Mutations in a nanobody modelled against a calcium-binding protein

The starting design is a 126-residue nanobody that sits against a calcium-binding protein mainly through CDR2 and CDR3.

Target: MTERDEEREERIKMEIIVDAYTQDEQAMGWHIYLEEMMDFPFEVRCIDEQEVSPLEEGETVRVIGKPSSEPSLRQQFVTIEWNDREFGVPLSQLEPVEASADTEQAVADWHYWLER

Starting design: QVQLQESGGGLVAAGGSLRLSCAASGNTDDIVVYGWYRQAPGKERELVASIFETGPTGYADSVKGRFTISRDNAKNTVYLAMASLKPEDTAVYYCAAISADSGEFFFLGESNFAYWGQGTQVTVSS

The predicted pose of the binder on its target:
Amino acid sequence: MTERDEEREERIKMEIIVDAYTQDEQAMGWHIYLEEMMDFPFEVRCIDEQEVSPLEEGETVRVIGKPSSEPSLRQQFVTIEWNDREFGVPLSQLEPVEASADTEQAVADWHYWLER
Amino acid sequence: QVQLQESGGGLVAAGGSLRLSCAASGNTDDIVVYGWYRQAPGKERELVASIFETGPTGYADSVKGRFTISRDNAKNTVYLAMASLKPEDTAVYYCAAISADSGEFFFLGESNFAYWGQGTQVTVSS
């Protein structure tokens, strides 16, 4: 039996997707929360290789922000510096490296949401 | 302006191999990603492999270990080597590309690919 994290569940329900009735409203709630809570810039490590991203597992890169809009209702993207370029990669493939408490909470909340 | 032309499709028995080619012409210097999409009858198009200008590659879970994307810069050609083919791989395969001049740059969506080939049919018989 898998226990739920009650504090995180409450935060998601009451802060992140409050009054969001559709998938696109929920995605907007997540976008706003993540952009506001993450303290840019911060370093991350890639934990999952994906066809939509150039990152290899174990690679460390610098997150510098979020895109102005999300390209997907099911994914949240962050903007990284990579090989002298800036582009968006899925937050789902990333894990913070020594980031602020607010940043680590936000990223952990997103990972928790994806696993539900 | 970039033009993409696929070739190498055909009929192959299950377990067999094919190599698709995508010849790129025009102003290819601004291309940052090449991708191979496929669309089976009645299904949505899906990205199966990508290769970035700097070398890194990505693969969908359904083709990992069986497909290999590569690029020959001298020929401006991208390849998809397909091995251990299954009937489920039957689809029209499209070459597509993302340009650096496309505004905000995301690797997720079909809409970020500005250039598309006409497609080449791959049919895997059981």

Numbering runs sequentially along each chain, without an antibody scheme. Binder S50 in CDR2 hydrogen-bonds to the backbone of target E51, and binder L47, F52, P56 and L108 pack along the same target loop, from E51 to P54. On a target strand, R85 forms a salt bridge with binder E53, and F87 meets binder F105. All structures and outcomes here are computational predictions of the interface, not measurements.

1. S50Y/F107L replaces the CDR2 serine bonded to target E51 and a CDR3 phenylalanine that grazes target F87 and G88. The mutant comes out behind in the prediction, and the starting design remains the running best. No reliable pose emerges. A tyrosine may be too bulky where serine reaches the target backbone, but the two mutations cannot be separated.

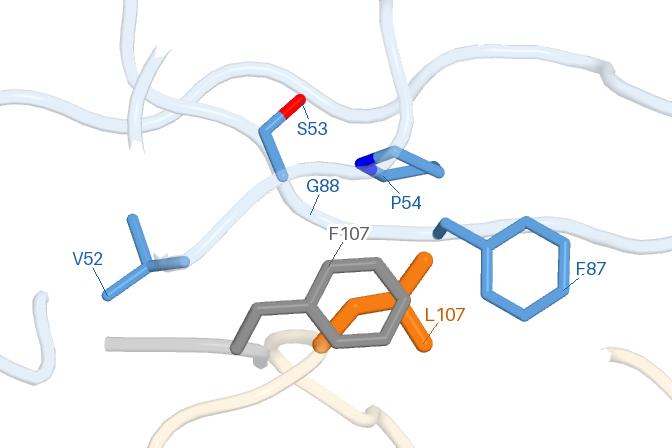
F107L near target V52, S53, P54, F87 and G88, with the old side chain gray, the new one orange and target residues blue. Dashes in these pictures mark polar contacts in a single prediction; only those that persist from model to model count as bonds in the text.

2. Y59V/F107Q changes a CDR2 tyrosine at the fringe of target E51, along with the same lightly engaged phenylalanine. The predicted effect is positive, and both mutations are carried forward. Q107 hydrogen-bonds to target S69 and packs against F77 and G88, while V59 makes a backbone hydrogen bond with target E51. Binder A60 also reaches E51, and binder K64 forms a salt bridge with target D48, although the like-charged binder D61 comes close too. An amide plausibly suits this partly polar site, but either mutation could drive the gain.

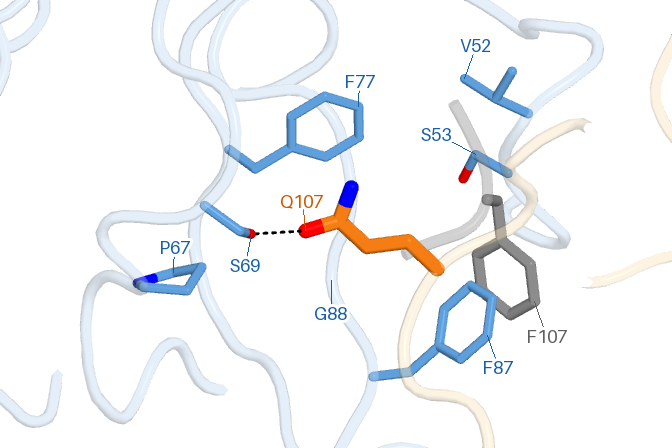
F107Q with target S69, F77, F87 and G88.

3. L108Y alters a CDR3 leucine lying against target V52 and F87. Predicted binding is weaker, so the leucine stays. The pose shifts, Y108 rests on target F77 instead, and binder P56 and A60 lose their contacts with target W82 and E51. The larger ring apparently does not fit where leucine does.

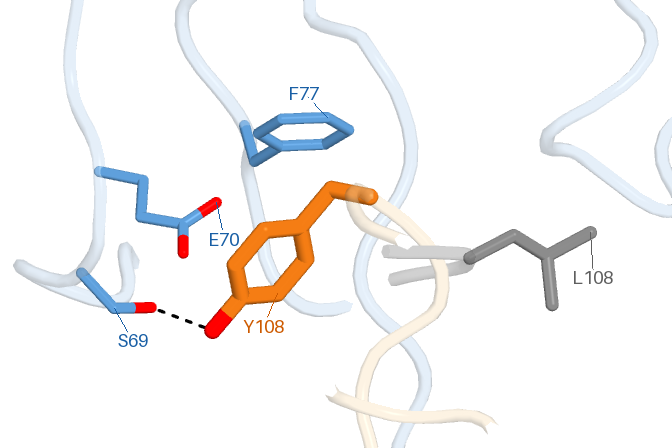
L108Y with target S69, E70 and F77, the old binder laid onto the new pose.

4. F105V replaces a CDR3 ring that packs against target R85 and F87 and whose backbone hydrogen-bonds to R85. The mutation is computed to be unfavorable and is dropped. V105 touches target T79 and E86 instead, and the K64 salt bridge to target D48 disappears. Valine probably cannot cover the strand as broadly as phenylalanine.

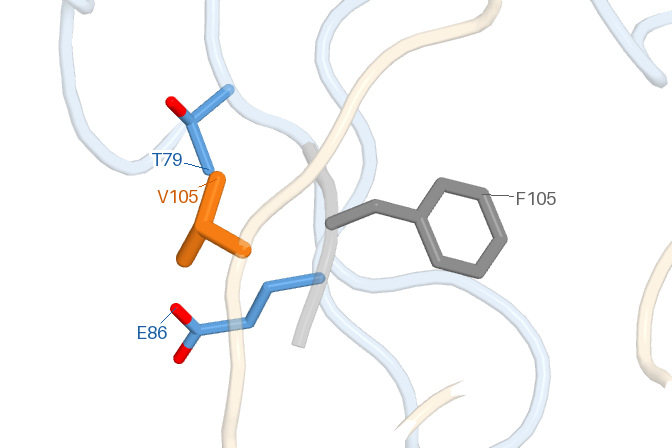
F105V with target T79 and E86, the old binder laid onto the new pose.

5. G109L adds a side chain at a CDR3 position with no consistent target contact. The result is a large predicted gain, and this mutant becomes the running best. L109 packs against target E70, while binder V32 gains contact with target F87 and binder F52 with target S53. A side chain here likely buries surface that glycine leaves open, and may also stiffen CDR3.

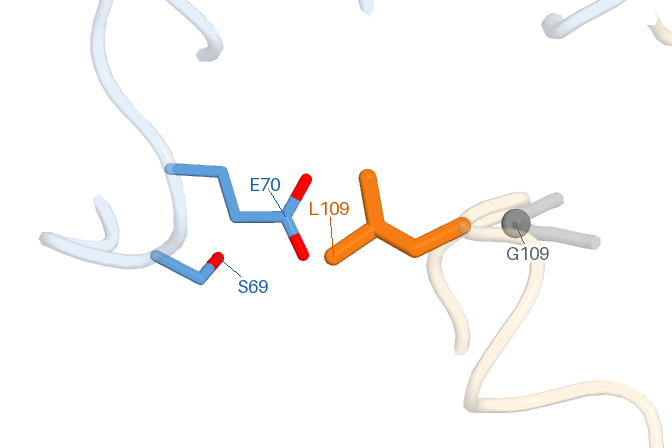
G109L beside target S69 and E70.

6. F52Y adds a hydroxyl to the CDR2 ring that lies on target S53, P54 and F87. The predicted effect is negative, and F52 is retained. Tyrosine touches the same residues, so the contacts do not explain the loss. One possibility is that the hydroxyl is partly buried without a partner.

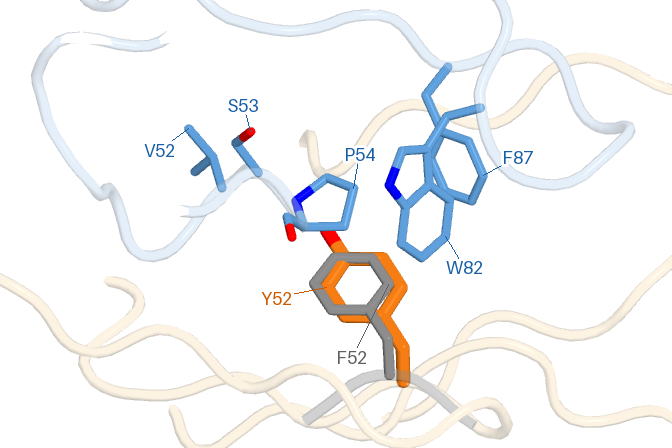
F52Y among target V52, S53, P54, W82 and F87.

7. V59Y/Q107F restores two starting residues. V59 now only brushes target Q50 and E51, while Q107 bonds to target S69 and packs against F77 and G88. The mutant comes out far behind in the prediction and is discarded. Y59 remains peripheral. F107 touches target P67, P71, F77 and G88 but cannot make the S69 hydrogen bond, and binder L109 moves from target E70 to P71. Binder V32 and L47 also lose packing. The contact changes point toward position 107, though this pair does not isolate it.

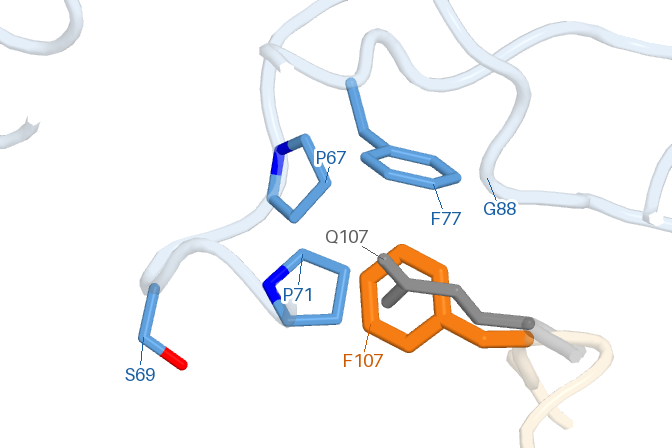
Q107F with target P67, S69, P71, F77 and G88.

8. E53P replaces the CDR2 glutamate that began in a salt bridge with target R85 but now hardly reaches it. Predicted binding is stronger, and P53 joins the running best. The proline only skims target W82, N83 and R85. Binder L109 gains contact with target S69, while binder V32 leaves target F87 and binder E104 loses a backbone bond with target E86. These contacts offer no clear explanation. Proline may steady the loop, and removing an unpaired negative charge may help against an acidic target.

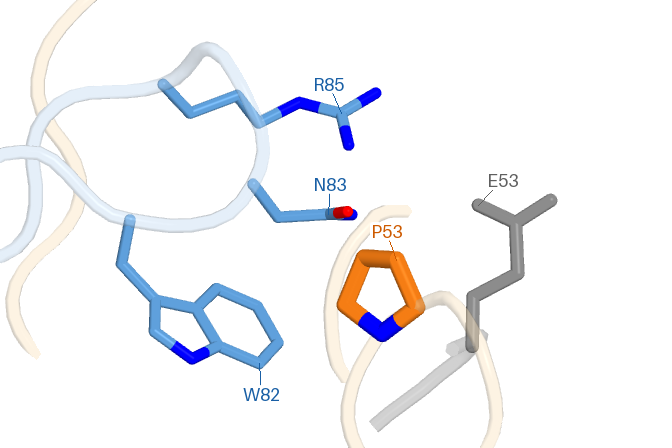
E53P near target W82, N83 and R85.

9. V59G/L109F changes the valine at the edge of target Q50 and E51 and the leucine packed against target S69, E70 and F77. The pair gives a predicted loss and is not kept. G59 remains marginal, and F109 holds S69 and F77 but loses E70, as does binder S111, which had hydrogen-bonded to it. The ring may fit this loop poorly, or glycine may loosen CDR2.

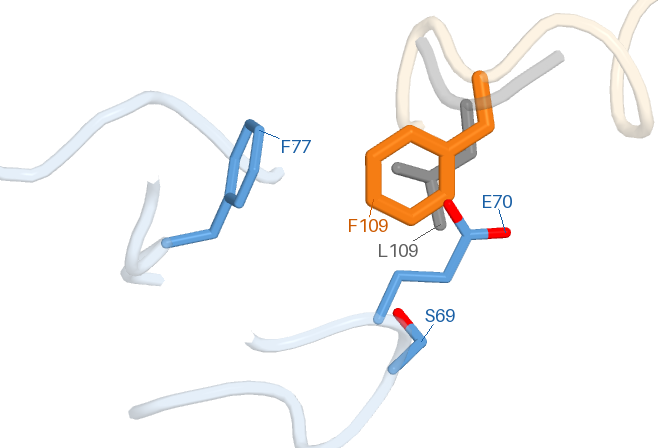
L109F with target S69, E70 and F77.

10. V59Y/E104S changes the same valine and a CDR3 glutamate in light contact with target E86. Predicted binding is much weaker, leaving the running best unchanged. Y59 still makes little contact, and S104 forms a backbone hydrogen bond with E86. Elsewhere, binder A60 loses target E51, L109 loses target S69, and S111 loses its bond to target E70. These scattered losses may outweigh the new bond.

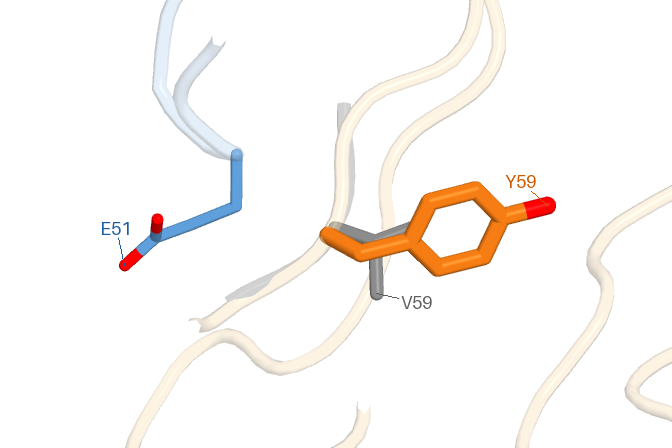
V59Y beside target E51.

11. V59Y is now made alone, again replacing the valine that skirts target Q50 and E51. The predicted effect is about neutral, and V59 stays. Tyrosine is similarly peripheral, and binder E104 regains its backbone bond with target E86. This suggests that the loss in mutant 10 comes from E104S or from the combination. It also supports, on a somewhat different background, Q107F as the main cost in mutant 7.

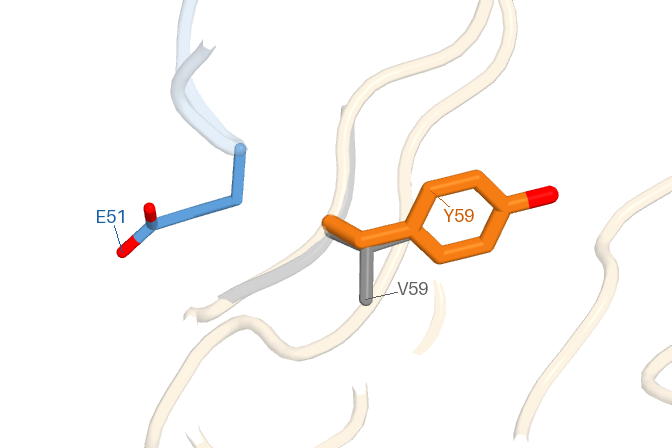
V59Y as a single mutation, near target E51.

12. E104F puts a ring in place of the glutamate that grazes target E86. It is computed to be strongly unfavorable and is dropped. F104 makes the backbone bond with E86, but binder Q107 and L109 both lose target S69, L109 picks up target L73, and S111 loses its bond to target E70. As with serine, the substitution seems to disturb the hold of later CDR3 residues on this target loop.

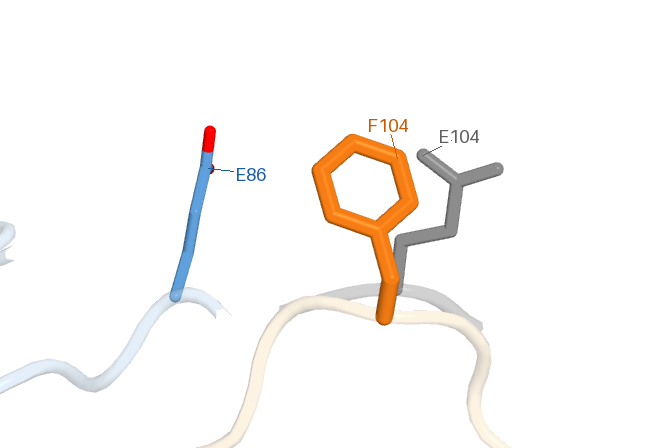
E104F beside target E86.

13. T54G/E104N changes a CDR2 threonine lightly touching target W82 and N83, together with the glutamate near target E86. The mutant comes out ahead in the prediction and becomes the running best. N104 hydrogen-bonds to the backbone of target D84, packs against R85 and makes the backbone bond with E86, while G54 just brushes target N83. Binder V33 gains target F87, and binder P53 packs against R85 as V32 leaves it. Serine and phenylalanine also make the E86 bond, so the added D84 and R85 contacts are a likelier benefit of asparagine. Glycine may ease the CDR2 turn, and neither mutation is tested alone.

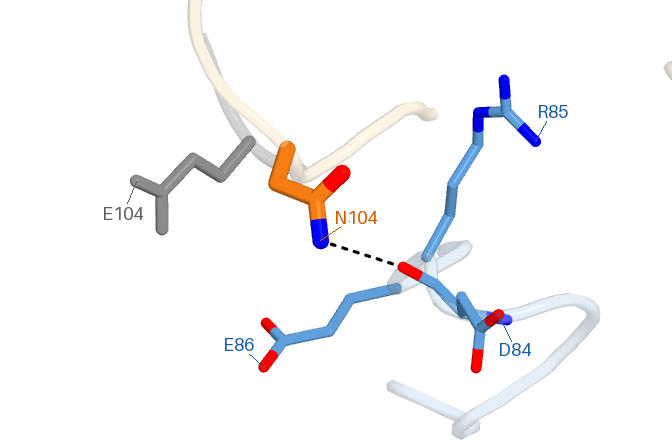
E104N with target D84, R85 and E86.

14. S50Q/F106N replaces the serine bonded to target E51 and a CDR3 phenylalanine that packs against target R85 and F87, its backbone paired with E86 and G88. The predicted loss is large, and neither mutation is kept. The model finds no dependable pose. Both mutants that enlarge S50 lose their pose, but each carries a second mutation, and removing the F106 ring could be enough here.

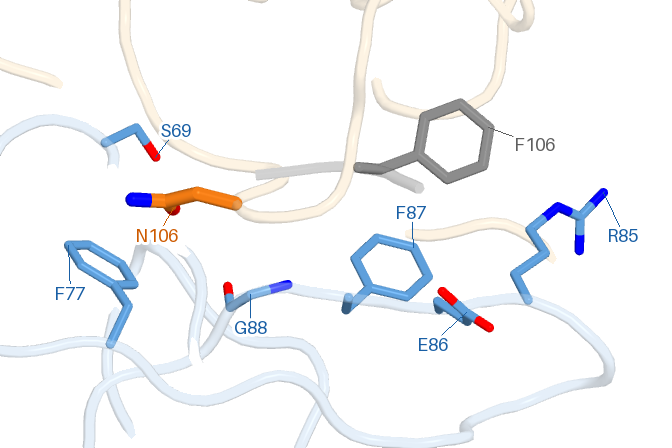
F106N with target S69, F77 and R85 through G88, the mutant laid onto the earlier design's pose.

15. L108E introduces a charge at the leucine resting on target V52. The predicted effect is strongly negative, so L108 remains. The pose shifts, leaving E108 at the fringe of target E70. Binder N104 loses its contacts with target D84 and R85, and binder V33 loses target F87. A carboxylate is likely a poor match for a nonpolar spot flanked by acidic residues.

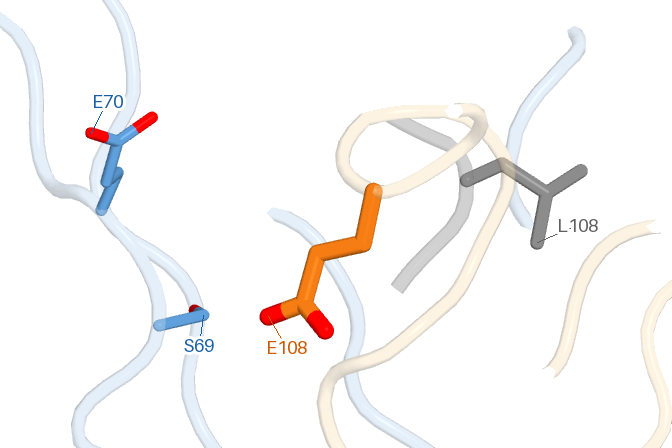
L108E with target S69 and E70, the old binder laid onto the new pose.

16. F106Y/L109T changes the ring on target R85 and F87 and the leucine on target E70 and F77. Predicted binding is essentially unchanged, and the running best stands. Y106 preserves the packing and backbone bonds of phenylalanine, T109 keeps E70 but loses F77, and binder V32 regains target R85. Both mutations appear tolerated, although opposing effects could cancel.

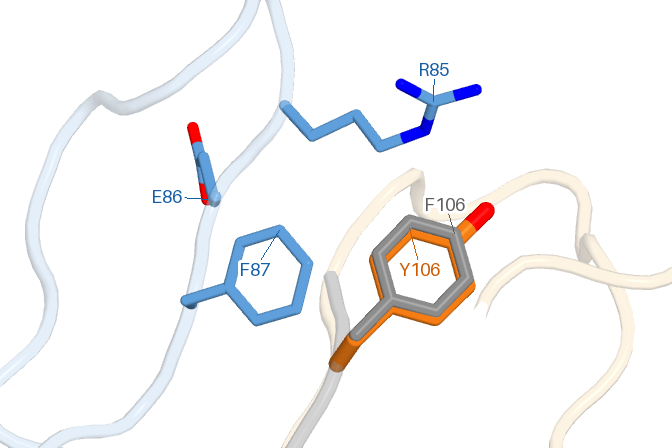
F106Y with target R85, E86 and F87.

The best design overall is mutant 13, which carries E53P/T54G/Y59V/E104N/F107Q/G109L. It has a confidently modelled interface and comes out far ahead of the starting design in the prediction.

Final design: QVQLQESGGGLVAAGGSLRLSCAASGNTDDIVVYGWYRQAPGKERELVASIFPGGPTGVADSVKGRFTISRDNAKNTVYLAMASLKPEDTAVYYCAAISADSGNFFQLLESNFAYWGQGTQVTVSS

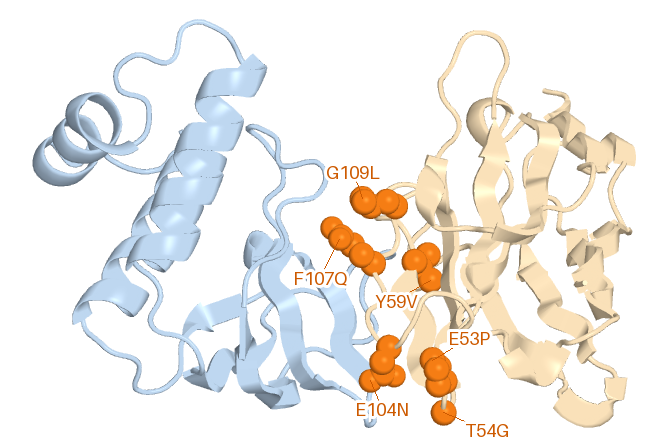
The final complex, with the target pale blue, the binder pale orange and side chains that differ from the start as orange spheres.

The predictions favor a CDR3 that pairs its backbone with the target strand at E86 and G88 and covers the surface around F87 with aromatic rings at binder 105 and 106. Beside these, they favor asparagine at 104 reaching target D84 and glutamine at 107 bonding to target S69, though both entered with partner mutations. Leucine at 108 suits target V52, and a moderate side chain at 109, leucine or possibly threonine, suits target E70. In CDR2, they favor a small serine at 50 against the target E51 backbone, phenylalanine at 52 over target P54 and F87, and proline at 53, while 59 accepts valine or tyrosine. They disfavor tyrosine at 52, valine at 105, and tyrosine or glutamate at 108. Phenylalanine at 104 is also best avoided, as, less certainly, are serine at 104, phenylalanine at 107 and larger residues at 50.